# An antibody against an arginine-rich toxin surface

Picture an arginine on a loop of a bacterial toxin, its long side chain ending in a flat, positively charged tip. Another arginine sits next door, and more lie nearby. What should an antibody offer such a surface?

Our target is this toxin: MADYRLSRLALADLKAIALYTRQTWGLAQAQQYLAELEEMILRLASNSHLGRACDEIRKGYRRIEQRRHVLFYRVRRSSRSAQSETVEIIRILHARMLPGEHLGEE

We start from this antibody Fv: VH: QVQLVQSGAEVKKPGASVKVSCKASGYTSTDYYMHWVRQAPGQGLEWMGETVFSSGSTTYNEKFKGKATMTRDTSTSTAYMELSSLRSEDTAVYYCTIEEIGGAAIDYWGQGTLVTVSS VL: DIVMTQTPLSLSVTPGQPASISCRSSQSLVNPYGENDLEWYLQKPGQSPKLLIYKASKRFSGVPDRFSGSGSGTDFTLKISRVEAEDVGVYYCFQTVGFTSTFGQGTKLEIK

Every structure and binding outcome here comes from computation, with nothing measured. H: and L: mark the antibody's heavy and light chains, each numbered sequentially, and unprefixed residues are the toxin's. Each trial modifies the best design so far, the parent sequence.

## Around Arg96 and Met97

Trial 1 is H:p.Glu100Arg + L:p.Asp37Pro. H:Glu100 has no stable contact, while L:Asp37 forms a salt bridge with Arg96. The variant is predicted to bind more weakly, and its position on the toxin is uncertain. Removing negative charge and adding positive charge plausibly suits this surface poorly.

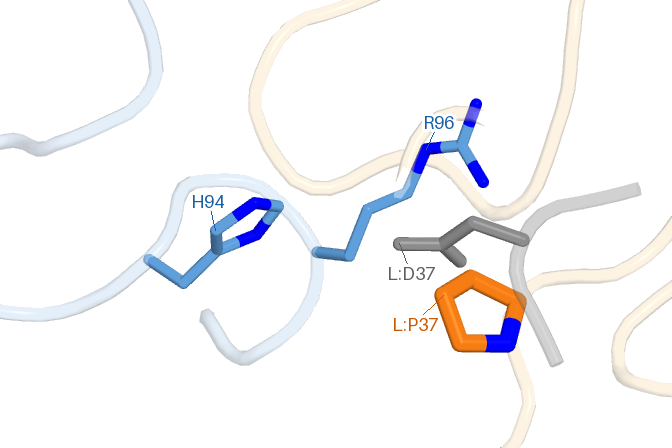
L:p.Asp37Pro near His94 and Arg96, with the old side chain gray, the new one orange and the toxin's residues blue. Dashes in these pictures mark polar contacts in a single prediction; the description keeps to bonds found in a majority of the models.

Trial 2 is H:p.Ser55Thr + L:p.Tyr33Phe. The serine rests against Ile64; the tyrosine touches His94 and Met97 and hydrogen-bonds to the His94 backbone. The pair is predicted to be helpful, and we keep it. Both new residues retain the packing, so the lost hydrogen bond seems dispensable, though the contacts don't explain the gain.

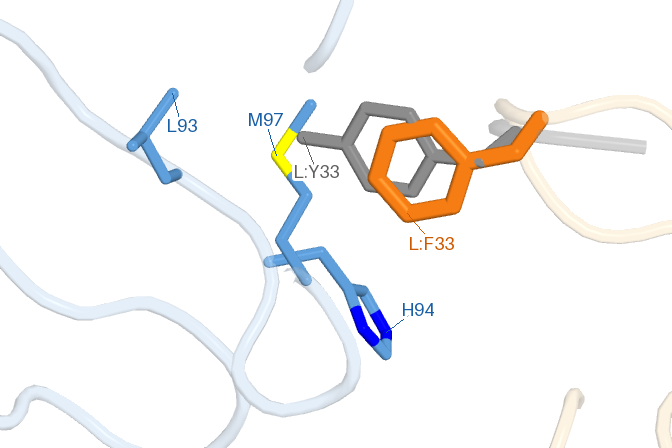
L:p.Tyr33Phe beside Leu93, His94 and Met97.

## The heavy chain, from Arg52 to Arg68

Trial 3 is H:p.Asp31Tyr + H:p.Tyr33Leu, both in CDR-H1. The aspartate pairs with Arg52 and Arg63; the tyrosine hydrogen-bonds to the Arg67 backbone and lies against Arg68 and Ala95. Predicted binding is far weaker. No reliable complex emerges, perhaps because both sets of polar contacts become impossible.

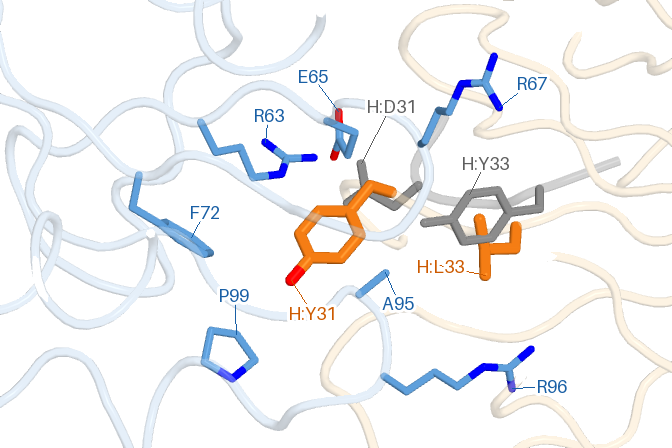
H:p.Asp31Tyr + H:p.Tyr33Leu with Arg63, Glu65, Arg67 and Ala95.

Trial 4 brings H:p.Ser54Tyr + L:p.Phe33Asp. The serine hydrogen-bonds to Glu65, and the phenylalanine touches His94 and Met97. This design is predicted to bind more tightly and becomes the parent sequence. H:Tyr54 spreads across Gly51, Arg52 and Ile64 and hydrogen-bonds to the backbone of Leu50 and Gly51, while L:Asp33 keeps only Met97. The ring's reach probably helps, although the added negative charge may too.

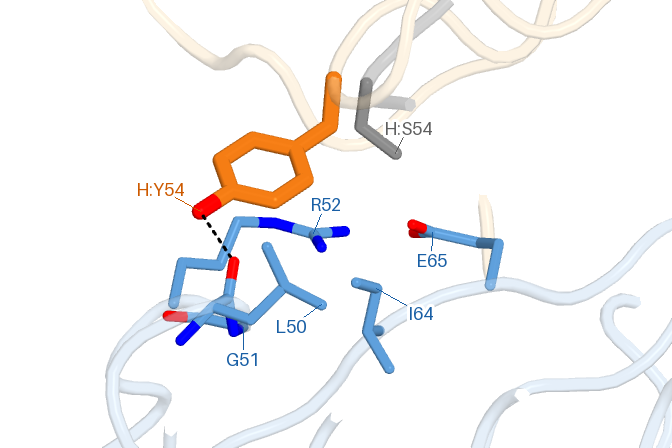
H:p.Ser54Tyr among Leu50, Gly51, Arg52, Ile64 and Glu65.

Trial 5 is H:p.Tyr33Lys + H:p.Glu99Trp. That tyrosine sits at Arg67, Arg68 and Ala95, and the CDR-H3 glutamate forms salt bridges with Arg68 and Arg96. The combination is predicted to be harmful. Lysine preserves the backbone hydrogen bond but brings positive charge near Arg68, and tryptophan only grazes Arg96. Repulsion has likely replaced attraction.

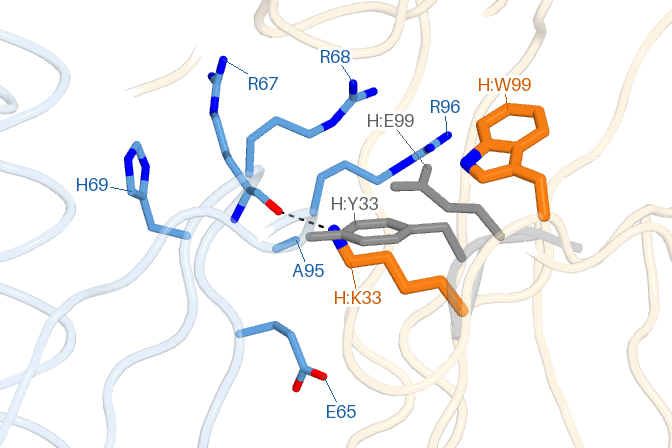
H:p.Tyr33Lys + H:p.Glu99Trp around Arg67, Arg68 and Arg96.

In trial 6, H:p.Glu50Tyr + L:p.Ser28Gln, we replace a glutamate paired with Arg68 and a serine whose backbone hydrogen-bonds to Tyr20. The variant is predicted to bind more tightly, so both changes stay. H:Tyr50 packs against Arg68, and L:Gln28 keeps the backbone bond. Aromatic rings suit arginine's flat tip, and with H:Glu99 still supplying charge, another acid may be unnecessary.

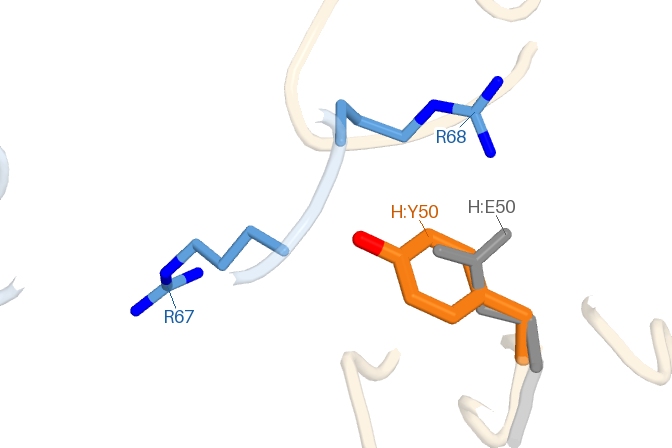
H:p.Glu50Tyr next to Arg67 and Arg68.

Trial 7 is H:p.Tyr50Ile + H:p.Glu100Leu, replacing that ring on Arg68 and a glutamate with no stable partner. The pair is predicted to be very harmful. With no dependable placement to inspect, we can only suspect the missing ring, the lost charge or a disturbed CDR-H3.

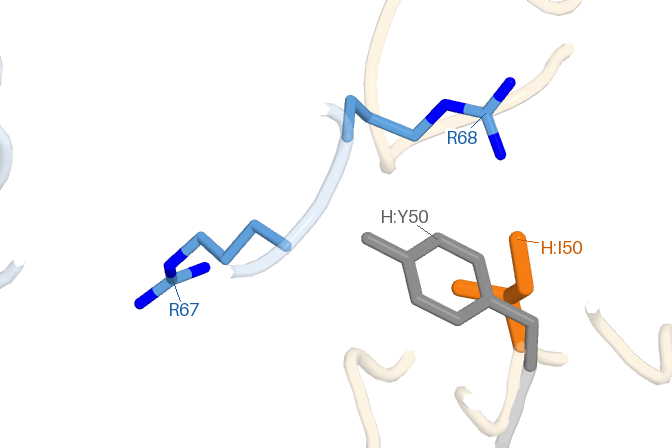
H:p.Tyr50Ile by Arg67 and Arg68, with the variant laid onto the parent sequence's pose.

Trial 8 is H:p.Tyr54Val + H:p.Ile101Pro. The tyrosine covers the patch from Leu50 to Arg52 and Ile64; the isoleucine touches Glu65 and Ala95. We get a prediction of much weaker binding. Valine scarcely reaches the toxin. Proline keeps the isoleucine's contacts, but may constrain CDR-H3 and add to the cost.

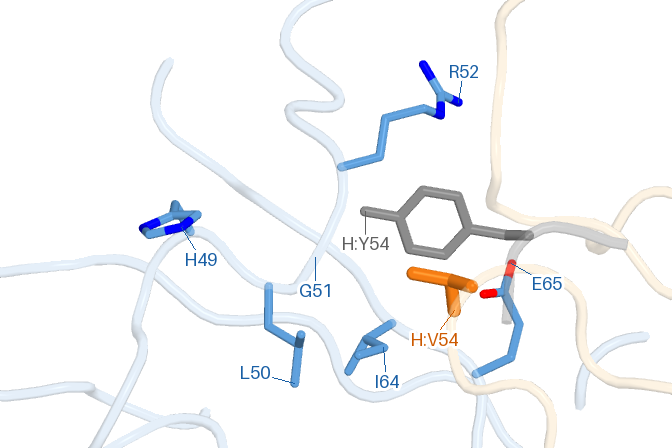
H:p.Tyr54Val facing Leu50, Gly51, Arg52 and Ile64.

For trial 9 we take H:p.Val52Ile + H:p.Thr59Asp in CDR-H2. The valine contacts Glu65, and the threonine by now only brushes Arg67. Together they are predicted to be helpful, and we carry them forward. Isoleucine extends to Arg67, and aspartate forms a salt bridge with it. That arginine gains both packing and a countercharge, a plausible explanation.

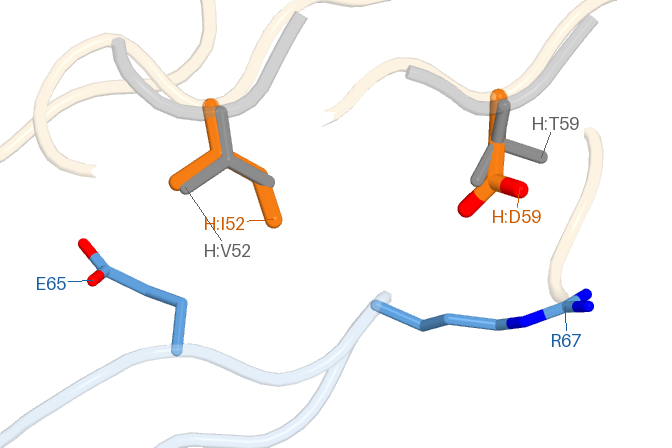
H:p.Val52Ile + H:p.Thr59Asp beside Glu65 and Arg67.

Trial 10 is H:p.Asp31Ala + H:p.Ile52Val. The aspartate pairs with Arg52 and Arg63, and the isoleucine spans Glu65 and Arg67. The result is predicted to bind more weakly. Alanine makes only glancing contact and valine falls short of Arg67, so either loss could matter.

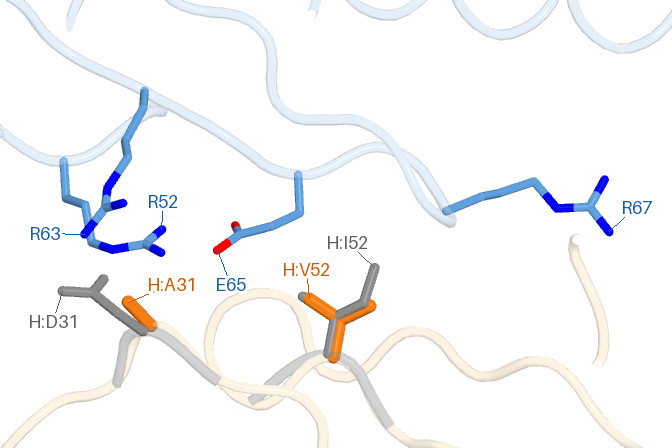
H:p.Asp31Ala + H:p.Ile52Val with Arg52, Arg63, Glu65 and Arg67.

Trial 11 is H:p.Tyr33Leu + H:p.Gly103Ala. The tyrosine holds the Arg67 backbone, while the glycine skims the stretch from Ala95 to Leu98. These changes are predicted to be strongly harmful. Leucine cannot make the hydrogen bond and hardly meets Arg68, and alanine just brushes Leu98. The tyrosine looks the greater loss, though glycine's flexibility may also count.

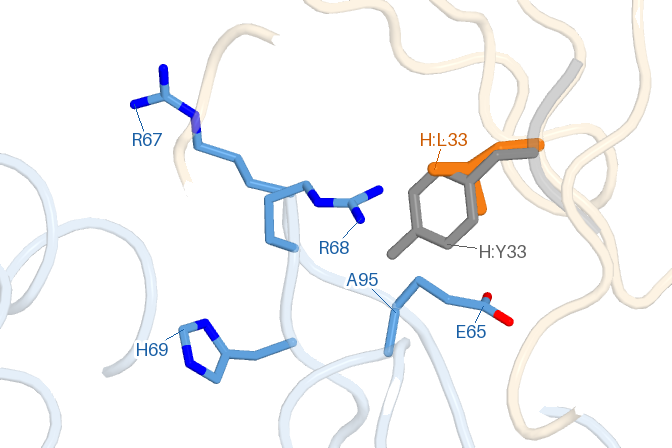
H:p.Tyr33Leu near Arg67, Arg68 and Ala95.

Trial 12, H:p.Tyr54Ala + H:p.Asp59Thr, replaces the ring over Gly51, Arg52 and Ile64 and the acid paired with Arg67. Weaker binding is predicted. Alanine retains only Arg52, and threonine barely reaches Arg67, so lost coverage and charge are likely causes. Since tiny alanine fares better here than valine does in trial 8, the proline may well have contributed there.

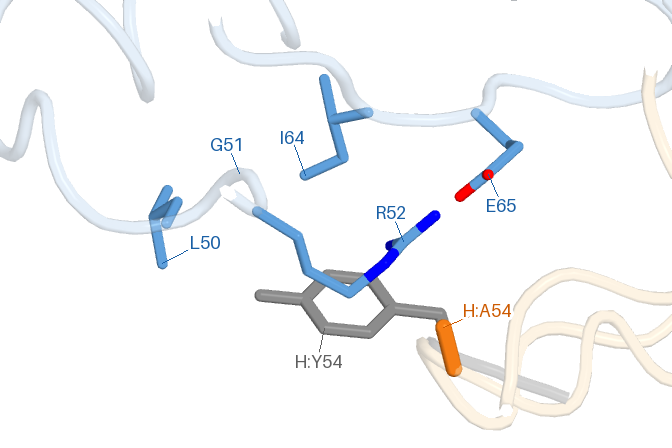
H:p.Tyr54Ala opposite Leu50, Gly51, Arg52 and Ile64.

## The Arg67 loop and the neighboring helices

Trial 13 is H:p.Tyr33Leu + L:p.Gln28Asn. The tyrosine lies against Arg68 and Ala95 and bonds to the Arg67 backbone; the glutamine's backbone bonds to Tyr20. This variant is predicted to bind far more weakly. Leucine now meets Arg8 and asparagine Glu105, well outside their former contacts. That shift suggests the original arrangement has lost an anchor.

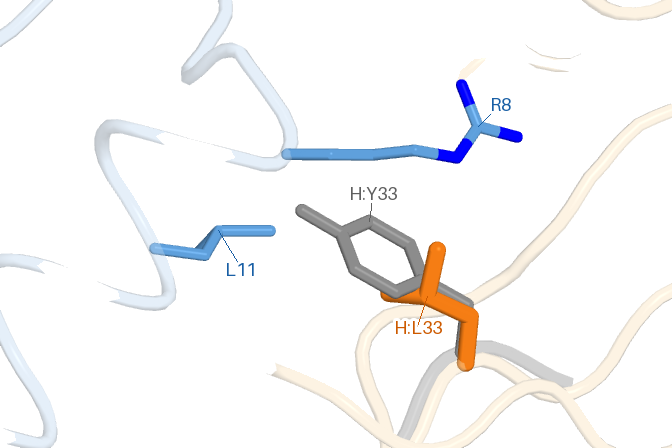
H:p.Tyr33Leu near Arg8 and Leu11, with the parent antibody laid onto the variant's pose.

Trial 14 is H:p.Tyr33Ile + H:p.Asp59Thr, replacing the hydrogen bond to Arg67's backbone and the salt bridge to its side chain. The predicted harm is large. Isoleucine only grazes Arg68, and threonine has no lasting contact. The same threonine accompanies a smaller loss in trial 12, which again points toward H:Tyr33.

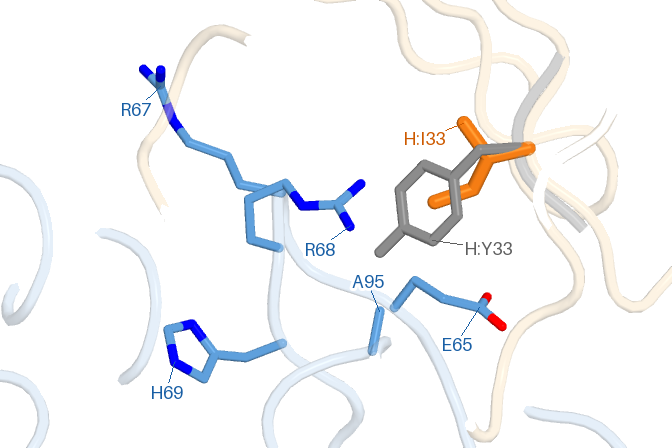
H:p.Tyr33Ile beside Arg67, Arg68 and Ala95.

Trial 15 is H:p.Tyr50Ile + L:p.Phe99Ser. The tyrosine rests on Arg68, and the CDR-L3 phenylalanine nestles among the toxin's Thr21, Trp25, Gln29, Tyr33 and Arg67. The design is predicted to bind more weakly. Isoleucine still packs against Arg68, but serine leaves the partly aromatic patch almost untouched. Losing either ring could be responsible.

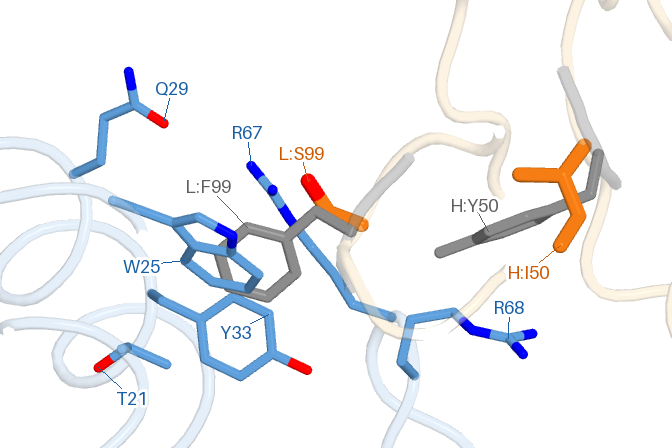
L:p.Phe99Ser + H:p.Tyr50Ile with the toxin's Trp25, Tyr33, Arg67 and Arg68.

## Arg52, Arg63, Arg68 and Arg96

Trial 16 is H:p.Asp31Gln + H:p.Glu99Tyr. The aspartate pairs with Arg52 and Arg63, the glutamate with Arg68 and Arg96. The pair is predicted to be very harmful. Glutamine still touches both its arginines and hydrogen-bonds to Arg63, while tyrosine scarcely contacts Arg96. Neutral polar groups apparently cannot replace both charges.

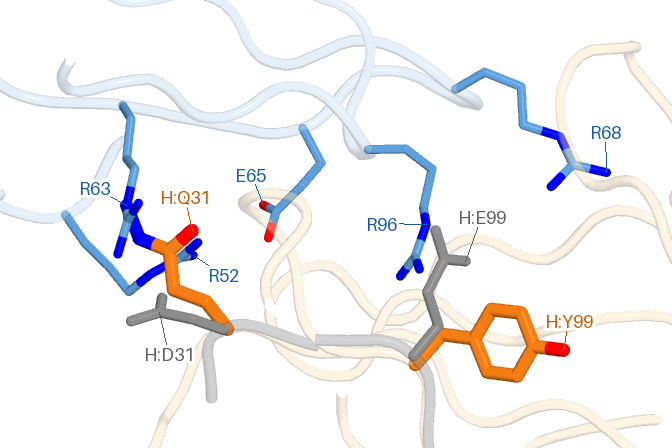
H:p.Asp31Gln + H:p.Glu99Tyr among Arg52, Arg63, Arg68 and Arg96.

## The whole interface

The best design comes from trial 9 and carries H:p.Glu50Tyr + H:p.Val52Ile + H:p.Ser54Tyr + H:p.Ser55Thr + H:p.Thr59Asp + L:p.Ser28Gln + L:p.Tyr33Asp. It is predicted to bind far more tightly than the start, with a confidently modelled interface.

Here is its sequence: VH: QVQLVQSGAEVKKPGASVKVSCKASGYTSTDYYMHWVRQAPGQGLEWMGYTIFYTGSTDYNEKFKGKATMTRDTSTSTAYMELSSLRSEDTAVYYCTIEEIGGAAIDYWGQGTLVTVSS VL: DIVMTQTPLSLSVTPGQPASISCRSSQQLVNPDGENDLEWYLQKPGQSPKLLIYKASKRFSGVPDRFSGSGSGTDFTLKISRVEAEDVGVYYCFQTVGFTSTFGQGTKLEIK

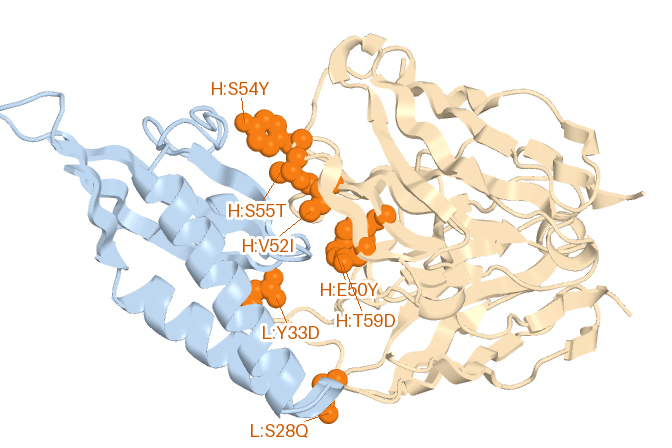
The final complex, with the toxin pale blue, the antibody pale orange and side chains that differ from the start as orange spheres.

So what does this toxin want? Our changes all come in pairs, so individual assignments remain inferences. The predictions favor acids facing its arginines: H:Asp31 for Arg52 and Arg63, H:Asp59 for Arg67, and H:Glu99 for Arg68 and Arg96, with L:Glu39 and L:Asp37 also at Arg96.

They favor rings between those charges. H:Tyr33 has the most consistent support, combining packing with a hydrogen bond to the Arg67 backbone. H:Tyr50 covers Arg68, H:Tyr54 reaches the Leu50 loop, and L:Phe99 fills the patch by Trp25, while the aliphatic H:Ile52 spans Glu65 and Arg67.

And they argue against swapping those rings for small or aliphatic side chains, neutralizing the acids at H:31, H:59 and H:99, adding positive charge near the arginines, or introducing proline into the contacting loops.